# Mutating a minibinder against an anti-sigma factor antagonist

The target is an anti-sigma factor antagonist from Verrucomicrobiota.

Target sequence: MSGQRAQLLLHFREMSLPNPPKVLVLQGEIDLHVSSNVGASLAKIIDQQPSRQIVNLREVSYIDSSGLAALITAAKNVEDYGGRLMLTGVAENVRTILENAHLIEFFSVFPHVDAALAAT

Starting binder: MSILDGLAEVFKALKDNPNPENAERKIKTFEDQFKDDDKKKVDFIIGLLREFHEDQQELKKEEEKKKKKKKQ

Predicted starting complex, target first:
């Protein structure tokens, strides 16, 4: 192995020890009053800089602009340290909002948590 | 500056200061920054920002009601 490859390999070993994925499960209607708690929970978990921050939306029936603001803020913060914000179980109505706003590209969207954990 | 960066910045600004004059200024700045992007996309996002601002105004009104009760 050349010296340059050995240096790159050692560098990647230190940088490639990713922090464990984290899963936040939400449920019900994510409105103005709930969104503060969602944002606070995400901020607390994100302090640990998980390589994958998964937000499981399977039980979420509604999300308004305040809930979207919490997710967007989290996506920005996770992107800043090189992580990925992943959404799972996104209902069609929520997915339509994300697609219309062209915000879907800021999230990696998967059908369920296992798919998000297995993604490359 | 990406749309993600701009959007996160505006959400924070509107939450920190829900004054209508500040909201109008921040939303217009966002619109100007991304005027060369897809118009349908930007207009939809502007709608989300205005909806978010209305929510922050509601929270401010609730806080003001609590303060008036304490004074009395």
């Amino acid at each position: 192995m050349s010296g340059q490859r050995a240096q790159l390999l050692l560098h990647f070993r230190e940088m490639s020890l990713p922090n464990p994925p984290k899963v936040l499960v939400l449920q019900g209607e994510i409105d103005l009053h709930v969104s503060s708690n969602v944002g606070a929970s995400l901020a607390k978990i994100i302090d640990q800089q998980p390589s994958r921050q998964i937000v499981n939306l399977r039980e979420v029936s509604y999300i308004d602009s305040s809930g979207l603001a919490a997710l967007i803020t989290a996506a920005k913060n996770v992107e800043d340290y090189g992580g990925r914000l992943m959404l799972t179980g996104v209902a069609e109505n929520v997915r339509t909002i994300l697609e219309n706003a062209h915000l879907i590209e800021f999230f990696s969207v998967f059908p369920h948590v296992d798919a998000a954990l297995a993604a490359t | 500056m990406s749309i993600l960066d701009g959007l996160a910045e505006v959400f924070k600004a509107l939450k920190d200061n829900p004054n209508p004059e500040n909201a109008e200024r921040k939303i217009k700045t966002f619109e100007d920054q991304f005027k060369d992007d897809d118009k349908k996309k930007v207009d939809f996002i502007i709608g989300l920002l205005r909806e978010f601002h209305e929510d922050q105004q509601e929270l401010k009104k609730e806080e003001e009601k609590k303060k008036k009760k304490k004074k009395q």

All structures and effects on binding here are computed predictions, not measurements.

## Trial 1: Phe11Ile

Phe11, in the binder's first helix, rests on the target's Ala69 and Ile72. Isoleucine ranks worse, so the starting design remains the reference. Ile11 keeps both partners, but binder Phe52 loses its backbone hydrogen bond to target Ser65, suggesting that the smaller side chain shifts the fit elsewhere.

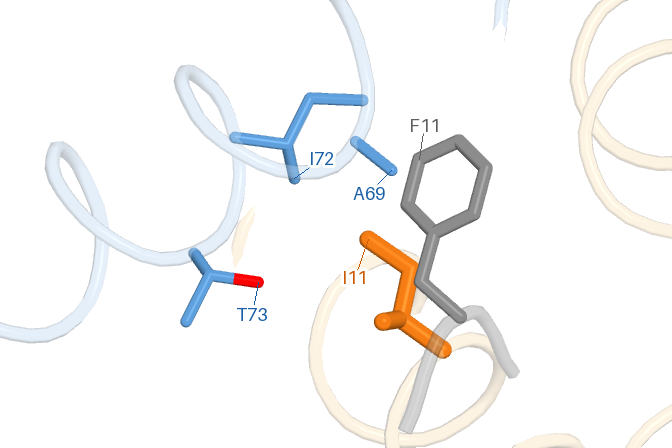
Phe11Ile beside target Ala69 and Ile72, with the old side chain gray, the new one orange and target residues blue. Each close-up shows one of several predicted models, with close polar atoms joined by dashes; a bond that most other predictions lack is treated as absent in the text.

## Trial 2: Leu4Lys + Glu51Ser + Glu62Ser

Leu4 lies against target Ile72, Ala75, Lys76 and Phe106, Glu51 meets Ser65, and Glu62 grazes His33. The combination is predicted to destabilize the complex greatly. No reliable binding mode emerges. Putting a charge on Leu4's largely hydrophobic patch is a plausible cause, though it isn't tested alone.

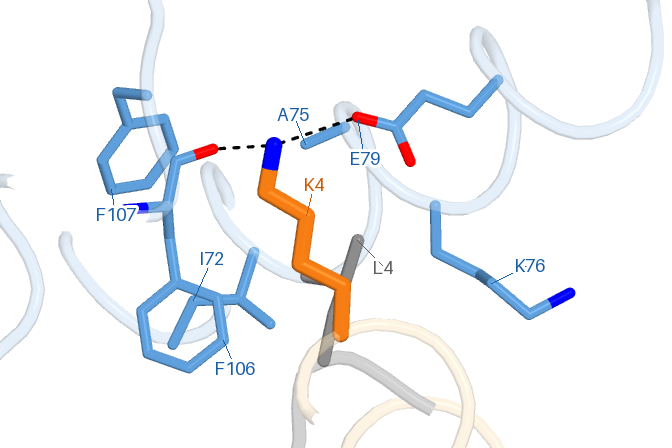
Leu4Lys near target Ile72, Ala75, Lys76 and Phe106.

## Trial 3: Asp55Leu

Asp55, in the third helix, touches target Leu32 and hydrogen-bonds to Ser66, but sits near the similarly charged Asp64. Leucine ranks far worse, leaving the binder's placement uncertain. In this particular background, the hydrogen bond may be worth more than relief from repulsion.

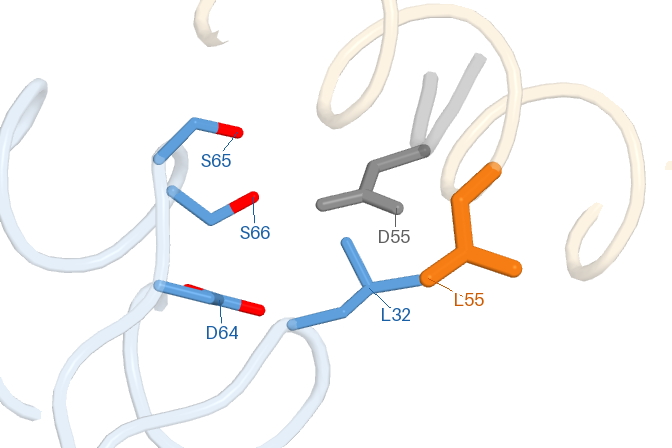
Asp55Leu, overlaid on the earlier pose, with target Leu32, Asp64 and Ser66.

## Trial 4: Phe44Ala

Phe44 presses against target Asn100 and Ala101. Trimming it is expected to enhance affinity, and this variant becomes the reference. Ala44 only brushes the target, yet binder Leu48 now reaches Ser65 and Leu103, and Asp55 gains a hydrogen bond to Ser65. The bulky ring probably kept the helix from settling.

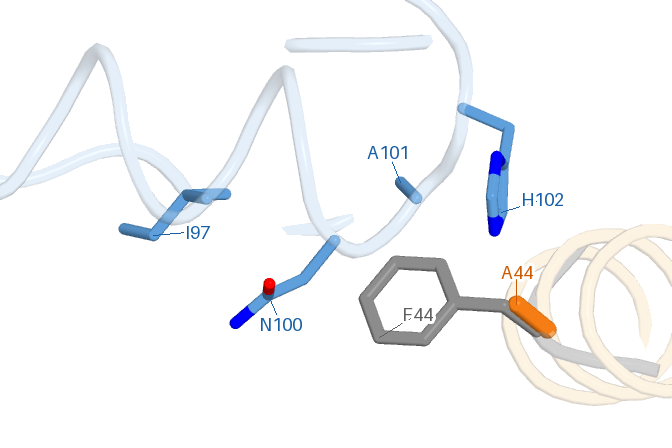
Phe44Ala beside target Asn100, Ala101 and His102.

## Trial 5: Leu48Phe

Leu48 contacts target Ser65, Leu68 and Leu103. Phenylalanine is predicted to be harmless but no real gain, so the reference stands. The ring extends to Ile72 and Ala101, while binder Leu4 slips off Ile72 and Ala75. These changes may cancel out.

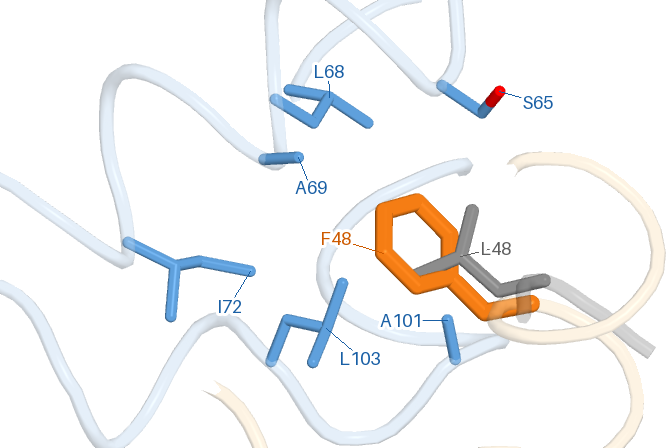
Leu48Phe among target Leu68, Ile72, Ala101 and Leu103.

## Trial 6: Leu48Phe + Asp55Leu + Leu59Lys

Leu48 sits on target Ser65, Leu68 and Leu103. Asp55 hydrogen-bonds to Ser65 and Ser66 and, like Leu59, touches Leu32. The trio ranks about level with the reference and is not kept. Phe48 again reaches further, Leu55 packs against Leu32 and Asp64, and Lys59 adds a hydrogen bond to Ser36. Leucine at 55 thus seems tolerable with different neighbors.

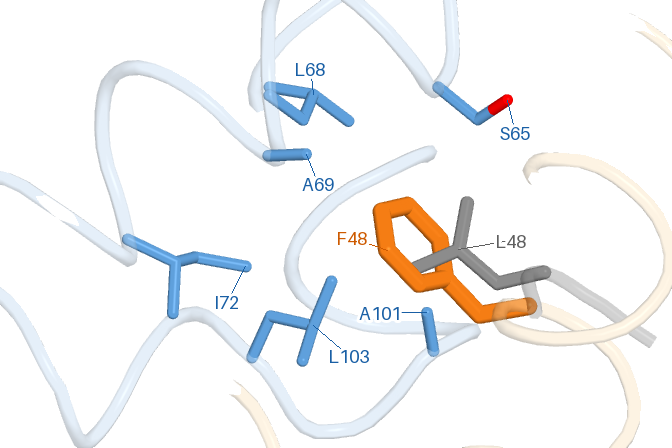
Leu48Phe with target Ser65, Leu68, Ile72 and Leu103.

## Trial 7: Ile3Thr

Ile3 leans on target Phe106. With threonine, predicted affinity is essentially unchanged, as is the choice of reference. Thr3 keeps the contact, so a smaller branched side chain apparently suffices.

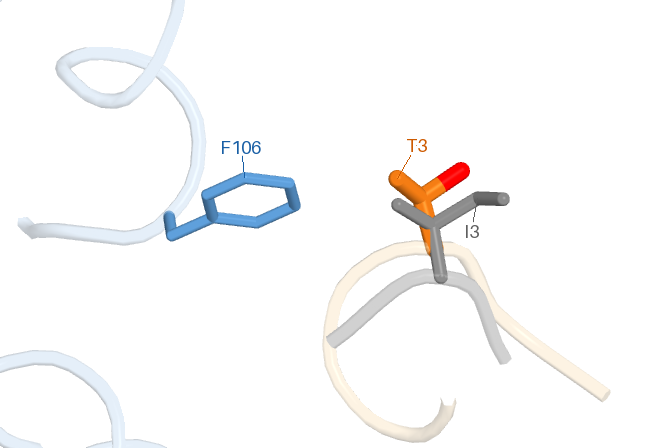
Ile3Thr next to target Phe106.

## Trial 8: Leu4Ala + Phe52Met + Asp55Gln

Leu4 covers the target's Ile72 and Phe106 patch, Phe52 lies over Ser65, Ser66 and Ala69, and Asp55 bonds to both serines. Together these mutations are predicted to be very harmful, and no dependable pose is found. Weakening the packing of two helices at once could explain it, but the effects can't be separated.

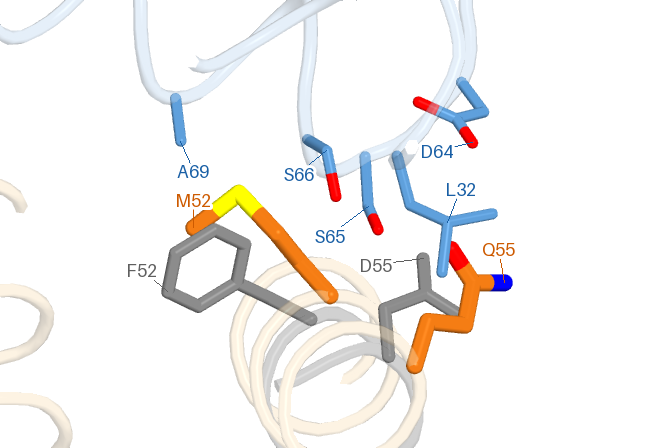
Phe52Met and Asp55Gln, overlaid on the earlier pose, near target Ser65, Ser66 and Ala69.

## Trial 9: Leu4Phe + Ala8Asp + Phe52Leu

Leu4 and Ala8 both touch target Lys76, with Leu4 also on Ile72, Ala75 and Phe106, while Phe52 covers Ser65, Ser66 and Ala69. The variant ranks much worse and has no convincing docked arrangement. Crowding at 4, a charge at 8 or loss of the ring at 52 could each be responsible.

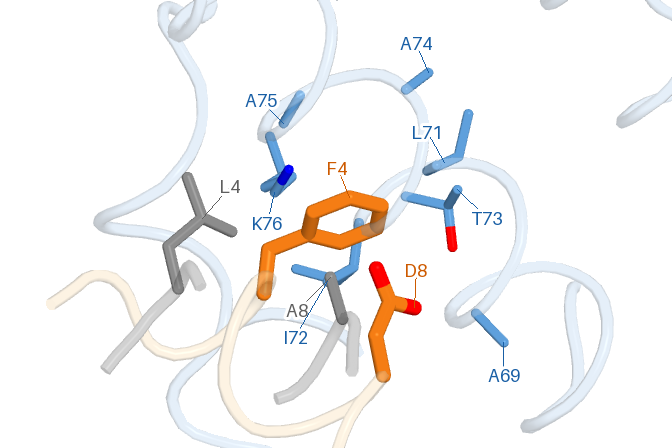
Leu4Phe and Ala8Asp, overlaid on the earlier pose, near target Ile72, Ala75 and Lys76.

## Trial 10: Asp5Glu + Pro20Asp + Leu48Phe

Asp5 touches target Lys76 near the acidic Glu79 and Asp80. Pro20, in the second helix, has no lasting target contact, and Leu48 meets Ser65, Leu68 and Leu103. This set is expected to reduce affinity sharply. Glu5 keeps Lys76 and Phe48 adds Ala101, but binder Phe52 loses its backbone hydrogen bond and Glu58 leaves target Leu32. That hardly explains so large a drop. Replacing the proline might disturb the binder's own fold.

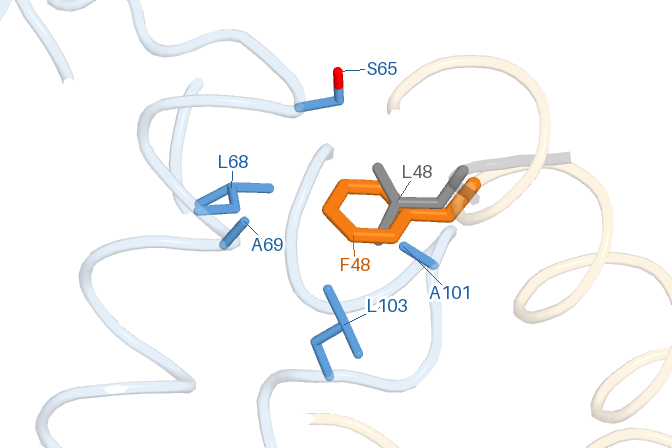
Leu48Phe near target Leu68, Ala101 and Leu103.

## Trial 11: Lys15Tyr

Lys15 only skims target Ser36. The mutation is predicted to be neutral and is left behind. Tyr15 finds no steady partner, which fits a position outside the main interface.

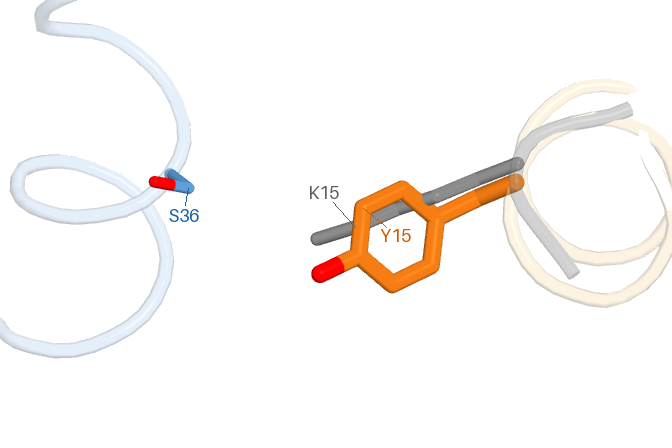
Lys15Tyr with target Ser36.

## Trial 12: Asp5Glu + Asp32Glu + Asp55Leu

Asp5 contacts target Lys76, binder Asp32 has no consistent partner on the target, and Asp55 bonds to Ser65 and Ser66 beside Asp64. The combination is predicted to stabilize the complex and becomes the reference. Glu5 just grazes Lys76, Glu32 stays clear, and Leu55 packs against target Leu32 and Asp64. Less repulsion at 5 and 55 may help, though no single mutation can be credited. Unlike in trial 3, Ala44 is present, which may let the leucine seat properly.

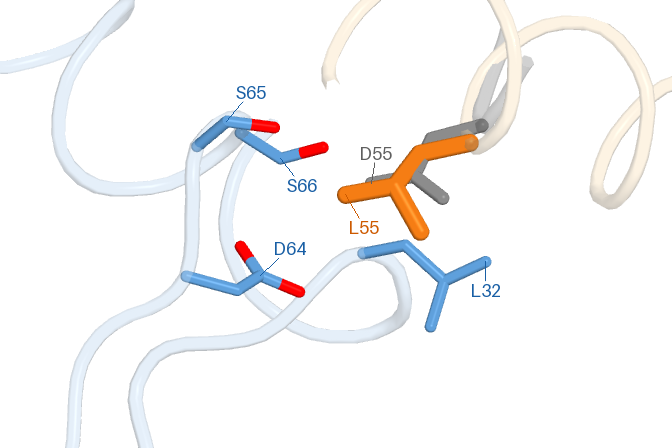
Asp55Leu beside target Leu32, Asp64, Ser65 and Ser66.

## Trial 13: Phe52His

Phe52 spans target Ser65, Ser66 and Ala69, with a backbone hydrogen bond to Ser65. Histidine is predicted to be strongly destabilizing. It retains only Ser66, and binder Leu55 and Glu58 both come off target Leu32. A smaller, more polar ring seems unable to hold this end of the helix down.

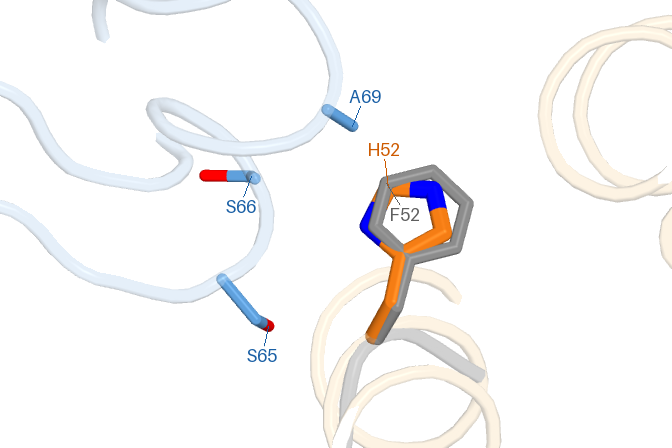
Phe52His with target Ser65, Ser66 and Ala69.

## Trial 14: Phe11Ile + Ile45Gln + Leu48Phe

Phe11 sits on target Ala69 and Ile72, Ile45 scarcely reaches Ala101, and Leu48 touches Ser65 and Leu103. The variant ranks better and takes over as the reference. Ile11 keeps its partners, Gln45 hydrogen-bonds to the backbone of target His102, and Phe48 adds Leu68 and Ala69. Neither Ile11 nor Phe48 helped alone in earlier backgrounds. Perhaps the smaller residue makes room for the ring, or the new hydrogen bond supplies the gain.

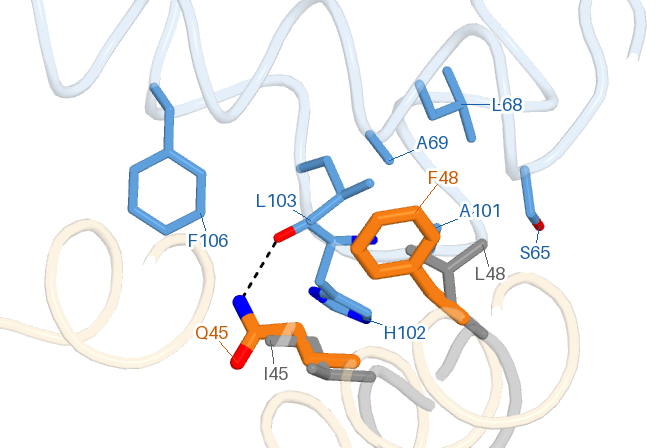
Leu48Phe and Ile45Gln near target Leu68, Ala69, His102 and Leu103.

## Trial 15: Phe52Gln

Phe52 still covers target Ser65, Ser66 and Ala69. Glutamine is expected to reduce affinity severely. Gln52 makes a backbone hydrogen bond to Ser65 but gives up Ser66 and Ala69, and binder Phe48 also loses Ala69. The ring's packing appears to matter more than that bond.

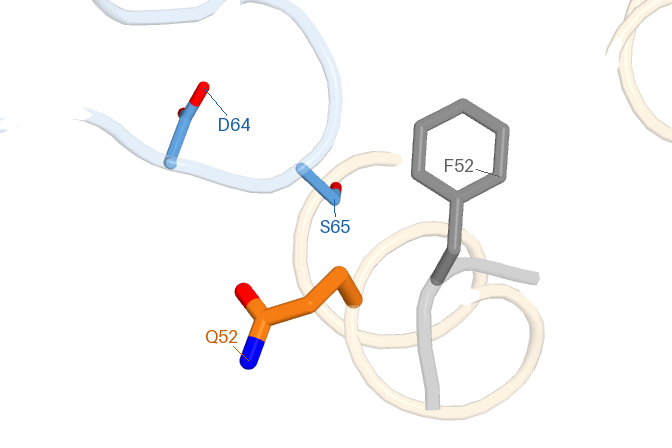
Phe52Gln near target Asp64 and Ser65, with the old binder overlaid on the new pose.

## Trial 16: Ile11Lys + Glu58Asp + Glu62Asp

Ile11 contacts target Ala69 and Ile72, Glu58 rests on Leu32, and Glu62 hydrogen-bonds to His33. These mutations rank far worse, with no trustworthy pose. Lysine probably suits that nonpolar surface poorly, and the shorter acids may fall short of their partners.

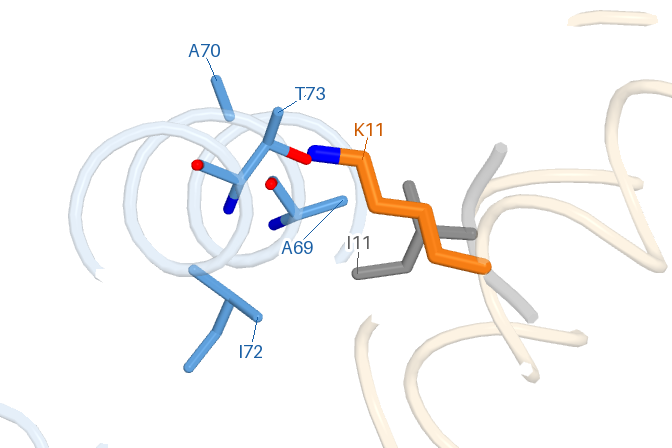
Ile11Lys, overlaid on the earlier pose, beside target Ala69 and Ile72.

## The best design

The trial 14 variant is the best overall, ranking far above the start with a confidently predicted interface. It carries Asp5Glu + Phe11Ile + Asp32Glu + Phe44Ala + Ile45Gln + Leu48Phe + Asp55Leu.

Final binder: MSILEGLAEVIKALKDNPNPENAERKIKTFEEQFKDDDKKKVDAQIGFLREFHELQQELKKEEEKKKKKKKQ

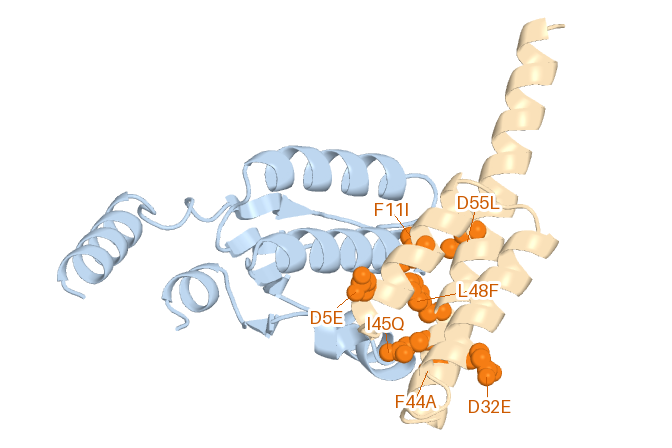
The final complex, with the target pale blue, the binder pale orange and the mutated side chains as orange spheres.

## What this target wants

The predictions favor hydrophobic packing from the binder's first and third helices. Leu4 covers target Ile72, Ala75 and Phe106, Ile11 sits on Ala69 and Ile72, and Phe48 lies against Leu68 and Leu103. Phenylalanine at 52, over Ser65, Ser66 and Ala69, has the clearest support, since both single polar replacements rank far worse.

Position 44 does better small, facing target Ala101 and His102. Leucine at 55 suits target Leu32 and Asp64, but has only fared well with Ala44 and other mutations present. Polar contacts line the edges: binder Gln45 with the His102 backbone, Lys41 with Glu105, Glu51 with Ser65, and Glu62 with His33.

The predictions argue against bulk at 44 and polar residues at 52. Less certainly, since those mutations came in groups, they argue against replacing Leu4 or Pro20, or putting a charge at 8 or 11.